An antibody Fv against a DUF1844 domain-containing protein

The binder covers a mostly helical surface of a DUF1844 domain-containing protein from Actinomycetota, where hydrophobic side chains lie among polar and charged ones. No experimental measurements are used here; all structures and binding effects are computational predictions.

Target sequence, possibly one domain of the protein: MEGKTGEPSAEEMLEAVRSMKVADLLLSTAATLAQLGFAKLDESTRDLEQARLAIEGMKALLSSLEEAVPAEVLRDFHQVVANLQLSYAKAVE

Starting Fv: VH: QVQLQESGPGLVKPSETLSLTCAVSGHSISIDHAWGWIRQPPGRGLEWIGSIYFKVLTLTNPSLKSRATISVDTSKNQFSLKLNSVTAADTAVYYCARVHVNLMIFDYWGQGTLVTVSS VL: DIQLTQSPSFLSASVGDRVTIICRASQGVSSSRAWYQQKPGKAPKLLIYATSLRASGVPSRFSGSGSGTEFTLTISSLQPEDFATYYCQQTEYGRFTFGQGTKVEIK

Structure prediction before any mutation:
Amino acid sequence: MEGKTGEPSAEEMLEAVRSMKVADLLLSTAATLAQLGFAKLDESTRDLEQARLAIEGMKALLSSLEEAVPAEVLRDFHQVVANLQLSYAKAVE
Amino acid sequence: QVQLQESGPGLVKPSETLSLTCAVSGHSISIDHAWGWIRQPPGRGLEWIGSIYFKVLTLTNPSLKSRATISVDTSKNQFSLKLNSVTAADTAVYYCARVHVNLMIFDYWGQGTLVTVSS
Amino acid sequence: DIQLTQSPSFLSASVGDRVTIICRASQGVSSSRAWYQQKPGKAPKLLIYATSLRASGVPSRFSGSGSGTEFTLTISSLQPEDFATYYCQQTEYGRFTFGQGTKVEIK
């Protein structure tokens, strides 16, 4: 496995992940779930079950972080959850 | 090959809004990366302004959060910075950059654009 | 918020010298540690990520190490093209902090 144009190898990626804090990985995952959740609510590619799973997944990850992450960071993520929930509610009307 | 290019006015009056756009080529703005703004006052060090994750989440330097807004225009493959109520302290070279979200580094940078805040 | 302090802020050295730059975080253990090189009039360029891994195309004379609140960049044999300013970086919770920079001049 070799990287081109500056991409790390699989071994280098695993080493980088081992050095991460778990909270940073969970926040990154929550950010990805948010982006997928909005994509699943897009009228052209809508999948309401997947959007619901993304919302529930985000909520679970953020709940686990309440004591591990600064409150202001969690507030930003909770705002995104609220926006996702509003979009979901509009899509099921 | 990924390339980033900043554009916008080089001179902004105090109390007005600094507005910059970063055009991205060689990679579509998507959920796989984040996109950031960093600035450097003349003769000084680097300061992260903020990063946007696609269209849905912006993380911003706490010192600038009340004034800075970052947005994405996917149809133009661009992301933008607005910084309100500028003062001379906001004079800097502004860089846009791509964030590798798993490595938490800036792997591609624009060449930078100087913005001077002056009457 | 975490602050990064680099030591030294400025150094002058001869070609062939071993150079070490130290970055110290004001609190906590940084989860992501990186180093950038910036030449005059140019954008920063990534040298080291994940504390010790070299970015593609970076010469082997550049190395990084560290743990806890302190990490280092070492240039084993300084070359004329290494005249530049070097910045450390850490990341927590998706927020980035840079050190104040170390300017390296070649005698």

HC and LC denote the binder's heavy and light variable domains, each numbered sequentially rather than by an antibody scheme. Every mutant is compared with the parent sequence, the best design up to that point.

We begin with LC R95P in CDR-L3, where the arginine forms a salt bridge with target Glu72. The substitution is computed to be strongly unfavorable and is dropped. No reliable binding pose emerges, perhaps because proline restricts the loop's backbone.

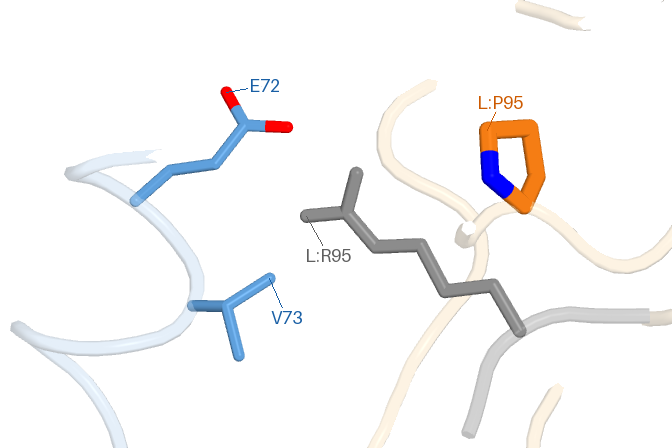
LC R95P overlaid on the parent pose near target Glu72 and Val73, with the old side chain gray, the new one orange and target residues blue. The close-ups each come from a single predicted structure, whose polar contacts are dashed; only those that persist from model to model count as bonds in the text.

LC R95G changes the same arginine. This mutant is computed to be neutral, so the parent sequence stays. Gly95 makes no lasting contact, while LC Ser31 gains a hydrogen bond to the backbone of target Lys21. The salt bridge seems dispensable, which supports a backbone explanation for proline.

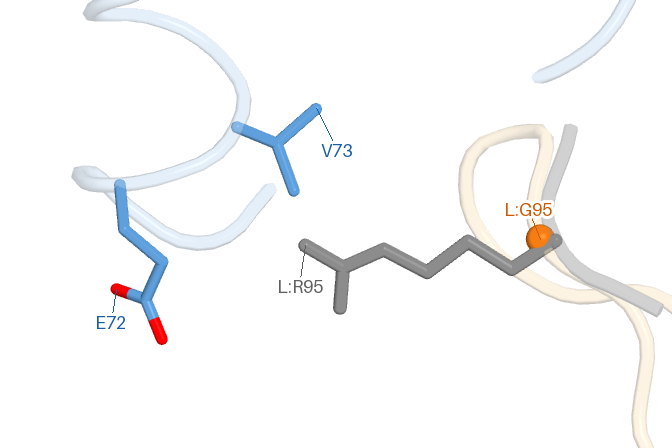
LC R95G near target Glu72 and Val73.

Next door, LC G94L replaces a glycine that only grazes target Asp24. The change is computed to be strongly favorable and enters the parent sequence. Leu94 packs against target Leu27 and Ser28, probably filling space that glycine leaves empty. HC Leu57 also reaches target Ala31, and LC Tyr49 reaches target Pro8.

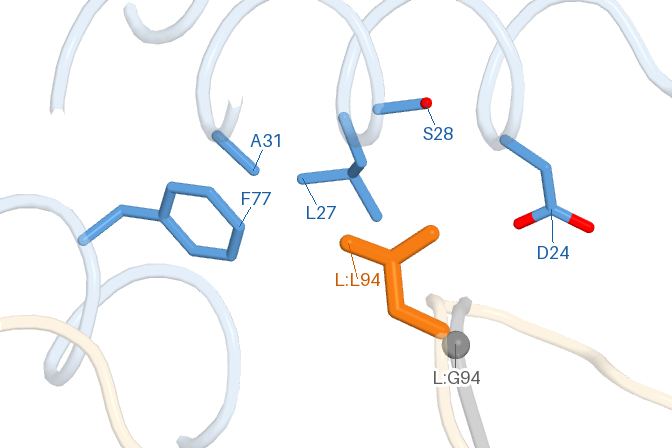
LC G94L among target Asp24, Leu27, Ser28, Ala31 and Phe77.

In HC S30N/L59S/Y108L with LC R95Y, Ser30 starts out brushing target Gln35, and Leu59 brushing target Asp76 and Phe77. Tyr108 has no regular contact, and Arg95 pairs with target Glu72. The combination is computed to be unfavorable and is discarded. Tyr95 packs on target Val73, which LC Tyr93 lets go, and none of the new HC residues holds the target. The tyrosines may compete, though no substitution is isolated.

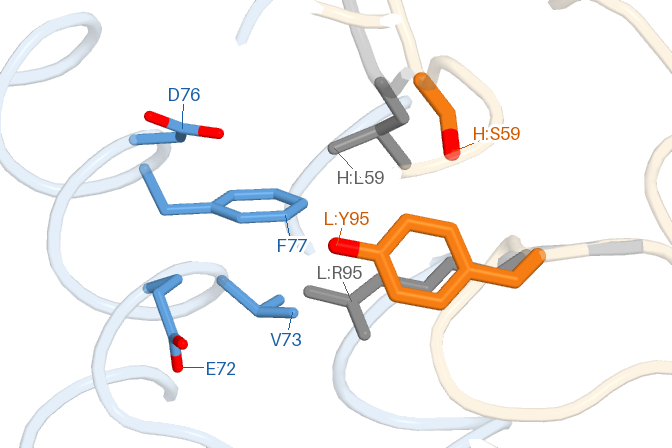
LC R95Y and HC L59S near target Glu72, Val73, Asp76 and Phe77.

Consider HC L57F/Y108L with LC S31E/A50S. Leu57, in CDR-H2, packs against target Ala31, Phe77 and Val80, while Tyr108 makes no stable contact. LC Ser31 touches target Met20 and hydrogen-bonds to Asp24 and the Lys21 backbone; LC Ala50 rests on target Ala16. Computed to be strongly unfavorable, this mutant is set aside. Phe57 loses target Ala31, and Glu31 lies on target Ser19 and Met20 without either hydrogen bond. A carboxylate plausibly suits the neighborhood of target Asp24 less well than a small hydroxyl does.

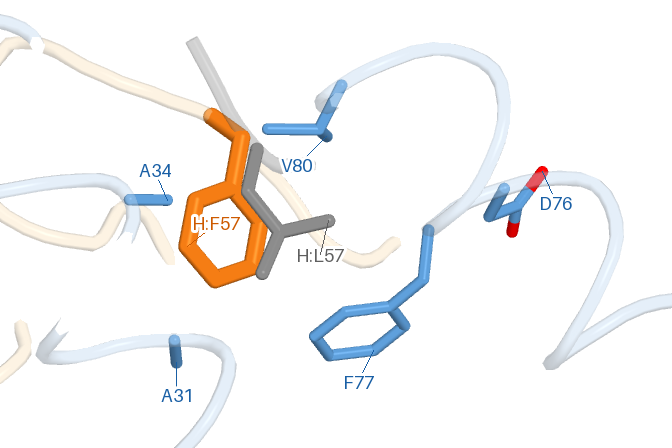
HC L57F among target Ala31, Ala34, Asp76, Phe77 and Val80.

In HC I31S/D32F/N102F with LC R54L, only Ile31 starts with steady contacts, to target Gln35 and Leu36. The set is computed to be favorable and becomes the parent sequence. Phe32 in CDR-H1 covers target Thr32, Gln35 and Leu36 as Ser31 withdraws, and Phe102 in CDR-H3 covers target Leu25, Ser28 and Thr29. LC Leu54 stays out of contact, and HC Phe54 loses its backbone hydrogen bond to target Gln35. Burying helix surface under aromatic rings is the likely gain, but the credit cannot be divided.

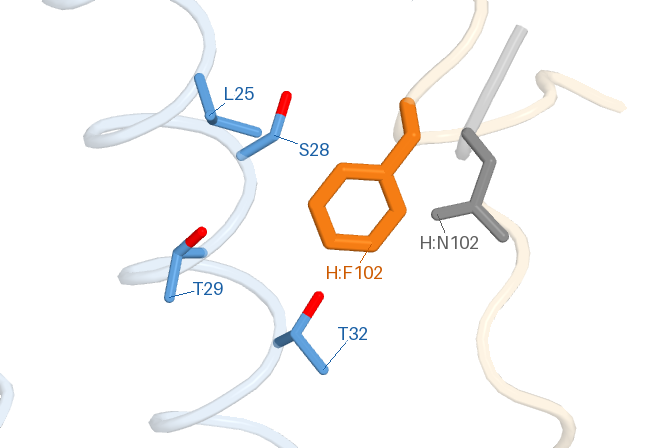
HC N102F against target Leu25, Ser28, Thr29 and Thr32.

LC S56K alters a CDR-L2 serine that skims target Lys4 and Gly6. Its effect is computed to be neutral, and it is not kept. Lysine likewise only skims target residues 4 to 6, and HC Phe32 loses target Thr32. Such glancing contacts probably contribute little.

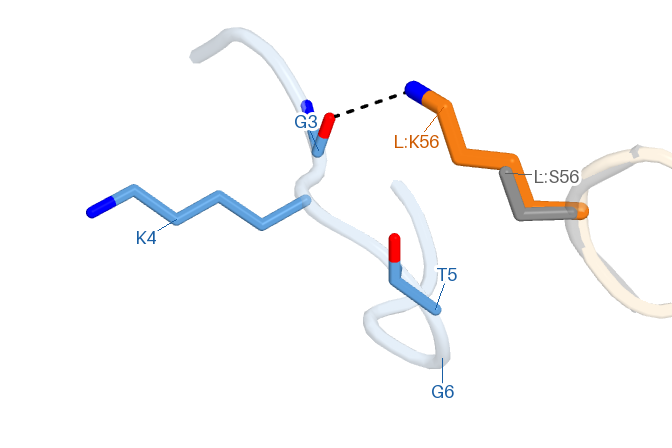
LC S56K beside target Gly3, Lys4, Thr5 and Gly6.

Now take HC L59F/L103K with LC S30D/Y93R. Leu59 contacts target Asp76, Leu103 contacts target Met13, and Ser30 lightly touches target Lys21. Tyr93 lies against target Leu27, Val69, Pro70 and Val73, with hydrogen bonds to target Asp24 and the Ala68 backbone. The mutant is computed to be strongly unfavorable and goes no further. Without a dependable pose, new contacts cannot be read. Placing charges against hydrophobic target residues at HC 103 and LC 93 is one possible cause.

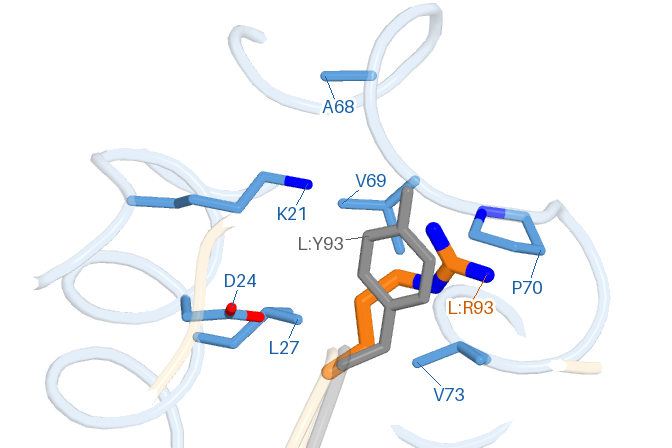
LC Y93R overlaid on the parent pose near target Asp24, Leu27, Val69, Pro70 and Val73.

HC F32S with LC A50I/L53K/S56D changes the ring on target Thr32, Gln35 and Leu36, along with CDR-L2. There Ala50 contacts target Ala16, Leu53 contacts target Glu12 and Glu15, and Ser56 skims the N-terminal segment. Together these are computed to be strongly unfavorable and are dropped. Ile50 adds target Glu15 and Asp56 packs on target Lys4 and Thr5, but Ser32 and Lys53 keep only faint contacts. Lost packing probably outweighs the additions, and the lysine forms no salt bridge despite the nearby glutamates.

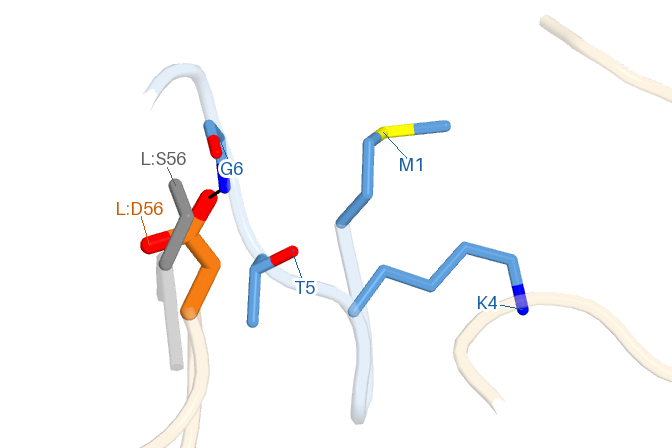
LC S56D beside target Met1, Lys4, Thr5 and Gly6.

HC S31I/F102N/D107S with LC L53D includes two reversions. In the parent sequence, Ser31 grazes target Gln35, Phe102 covers target Leu25, Ser28 and Thr29, Asp107 lacks steady contact, and Leu53 lies on target Glu12 and Glu15. The result is computed to be strongly unfavorable, leaving the parent in place. Ile31 regains target Gln35 and Leu36 while HC Phe32 loses them, suggesting competition for one patch. Asn102 makes only slight contacts, and Asp53 sits near the like charge of target Glu15. Each could contribute.

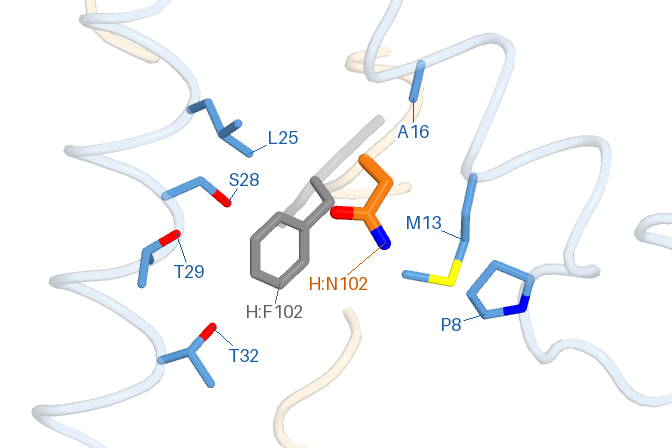
HC F102N near target Met13, Leu25, Ser28, Thr29 and Thr32.

With HC S31L/F32G/V99I and LC V29S we revisit Ser31 and Phe32 on the target Gln35 patch. Val99 has no stable contact, and the backbone of Val29 hydrogen-bonds to target Lys21. This mutant is computed to be unfavorable and is not retained. Gly32 only brushes target Gln35, Leu31 does not take its place, and Ser29 loses the hydrogen bond. HC Tyr53, Val101 and Met104 also lose packing, so the ring may help seat the surrounding loops.

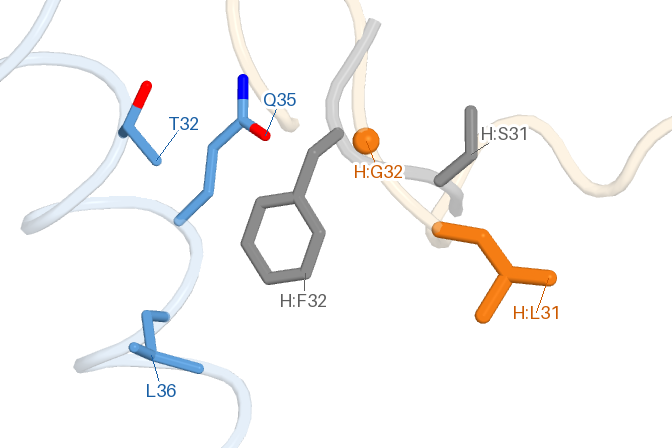
HC F32G/S31L near target Thr32, Gln35 and Leu36.

In HC Y53K/Y108L with LC Y49Q/L94I, the outgoing Tyr53 packs on target Ala31 and Gln35, Tyr49 on target Pro8, and Leu94 on target Leu27 and Ser28; Tyr108 holds nothing steadily. The set is computed to be unfavorable, and the parent stands. Lys53 hydrogen-bonds to target Gln35, Gln49 loses contact, and Ile94 trades target Ser28 for Phe77. HC Leu57, Val101 and Leu103 lose packing too, for which new hydrogen bonds to target Gln35 apparently do not compensate.

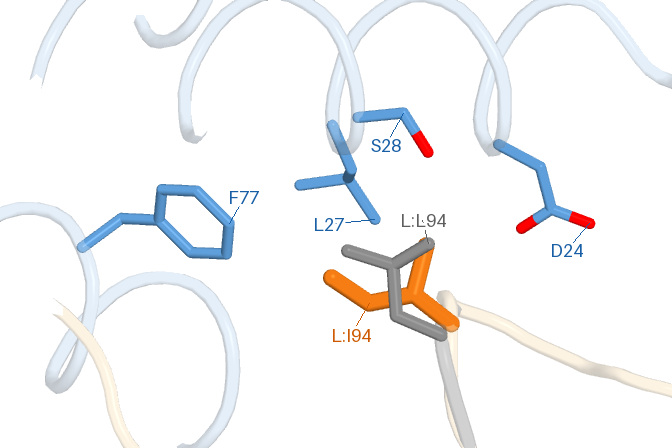
LC L94I among target Asp24, Leu27, Ser28 and Phe77.

HC F54Y with LC S30G/L53I/Y93F changes Phe54 on target Gln35, Ser30 near target Lys21, Leu53 on target Glu12 and Glu15, and Tyr93 on the patch around target Leu27. The outcome is computed to be neutral, and nothing is carried forward. Tyr54 and Ile53 keep their predecessors' contacts, with Ile53 adding target Ala16, while Gly30 loses touch. Phe93 retains target Leu27, Val69, Pro70 and the backbone bond to Asp24, but loses Val73 and the Ala68 hydrogen bond. The ring seems to matter more than its hydroxyl.

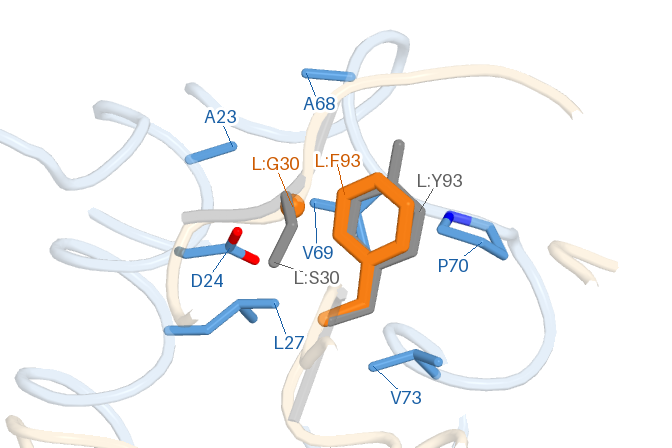
LC Y93F/S30G near target Asp24, Leu27, Ala68, Val69, Pro70 and Val73.

Before HC F54N/V56I/M104Q with LC V29D, Phe54 packs on target Gln35, Val56 on target Ala34 and Phe38, and Met104 on target Asp24. The Val29 backbone bonds to target Lys21. This combination is computed to be favorable and is adopted as the parent sequence. Asn54 contacts target Phe38, Ile56 extends to target Val80, and Gln104 hydrogen-bonds to target Ser28, while Asp29 only grazes target Lys21. HC Arg98 gains a salt bridge with target Glu7. Fuller hydrophobic packing and well-matched polar partners may share the benefit.

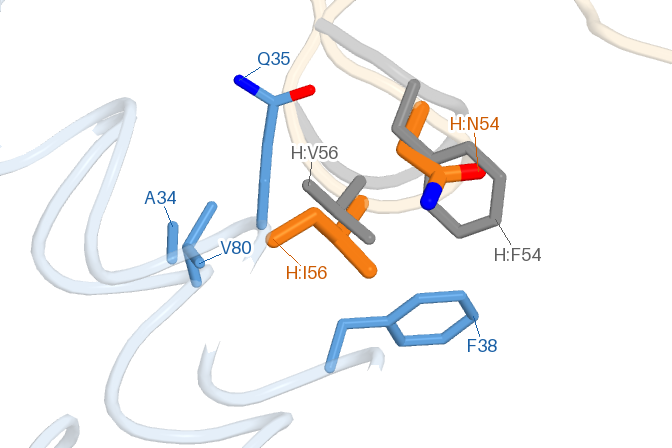
HC V56I/F54N near target Ala34, Gln35, Phe38 and Val80.

HC N54L with LC D29T/Y93G/R95K alters Asn54 on target Phe38, Asp29 near target Lys21, Tyr93 on the target Leu27 patch, and Arg95 at target Glu72. The mutant is computed to be unfavorable and is discarded. Leu54 adds target Gln35 and Lys95 preserves the salt bridge, but Gly93 keeps only faint contacts and loses the bond to target Asp24. The missing ring is the likeliest cause.

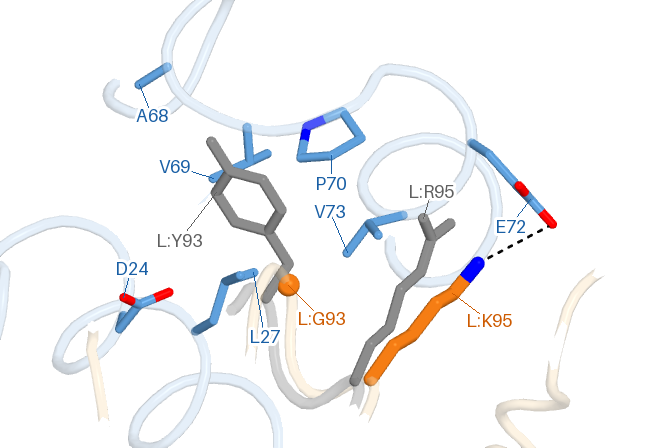
LC Y93G/R95K near target Asp24, Leu27, Val69, Pro70, Glu72 and Val73.

LC L53Y replaces the leucine lying on target Glu12 and Glu15. This single substitution is computed to be unfavorable, so leucine stays. Tyrosine retains only target Glu15, and the salt bridge between HC Arg98 and target Glu7 disappears. The larger ring may fit this site poorly.

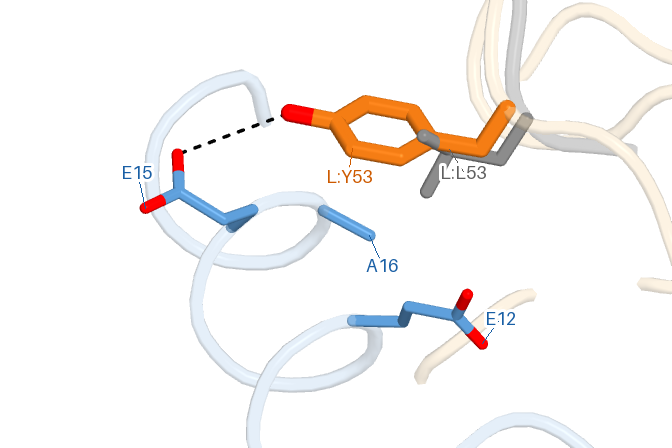
LC L53Y beside target Glu12, Glu15 and Ala16.

The best design overall carries HC I31S/D32F/F54N/V56I/N102F/M104Q and LC V29D/R54L/G94L. It is computed to be strongly favorable relative to the start, with a confidently predicted interface.

Final Fv: VH: QVQLQESGPGLVKPSETLSLTCAVSGHSISSFHAWGWIRQPPGRGLEWIGSIYNKILTLTNPSLKSRATISVDTSKNQFSLKLNSVTAADTAVYYCARVHVFLQIFDYWGQGTLVTVSS VL: DIQLTQSPSFLSASVGDRVTIICRASQGDSSSRAWYQQKPGKAPKLLIYATSLLASGVPSRFSGSGSGTEFTLTISSLQPEDFATYYCQQTEYLRFTFGQGTKVEIK

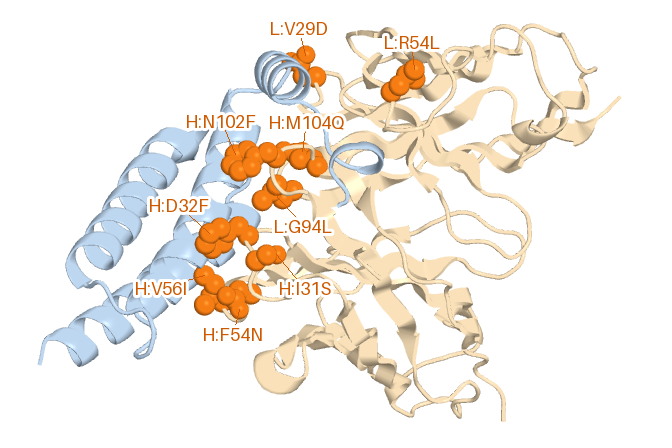
The final complex, with the target pale blue, the binder pale orange and side chains that differ from the start as orange spheres.

The predictions favor hydrophobic coverage of the target helix from Leu25 to Phe38. The clearest single gain is leucine at LC 94, against target Leu27. Evidence from combined substitutions supports aromatic rings at HC 32, HC 102 and LC 93, and aliphatic side chains at HC 56 and 57, toward target Phe38, Phe77 and Val80. LC 53 suits leucine or isoleucine, even beside glutamates. Small polar LC Ser31 suits target Asp24, and HC Gln104 suits target Ser28. Salt bridges join HC Arg98 to target Glu7, HC Lys65 to target Asp76 and LC Arg95 to target Glu72, though the last appears optional.

The predictions argue against proline at LC 95 and tyrosine at LC 53. Less directly, they discourage stripping away the rings at HC 32, HC 102 and LC 93, placing charges on hydrophobic patches, and putting acidic side chains beside target Glu15 or Asp24.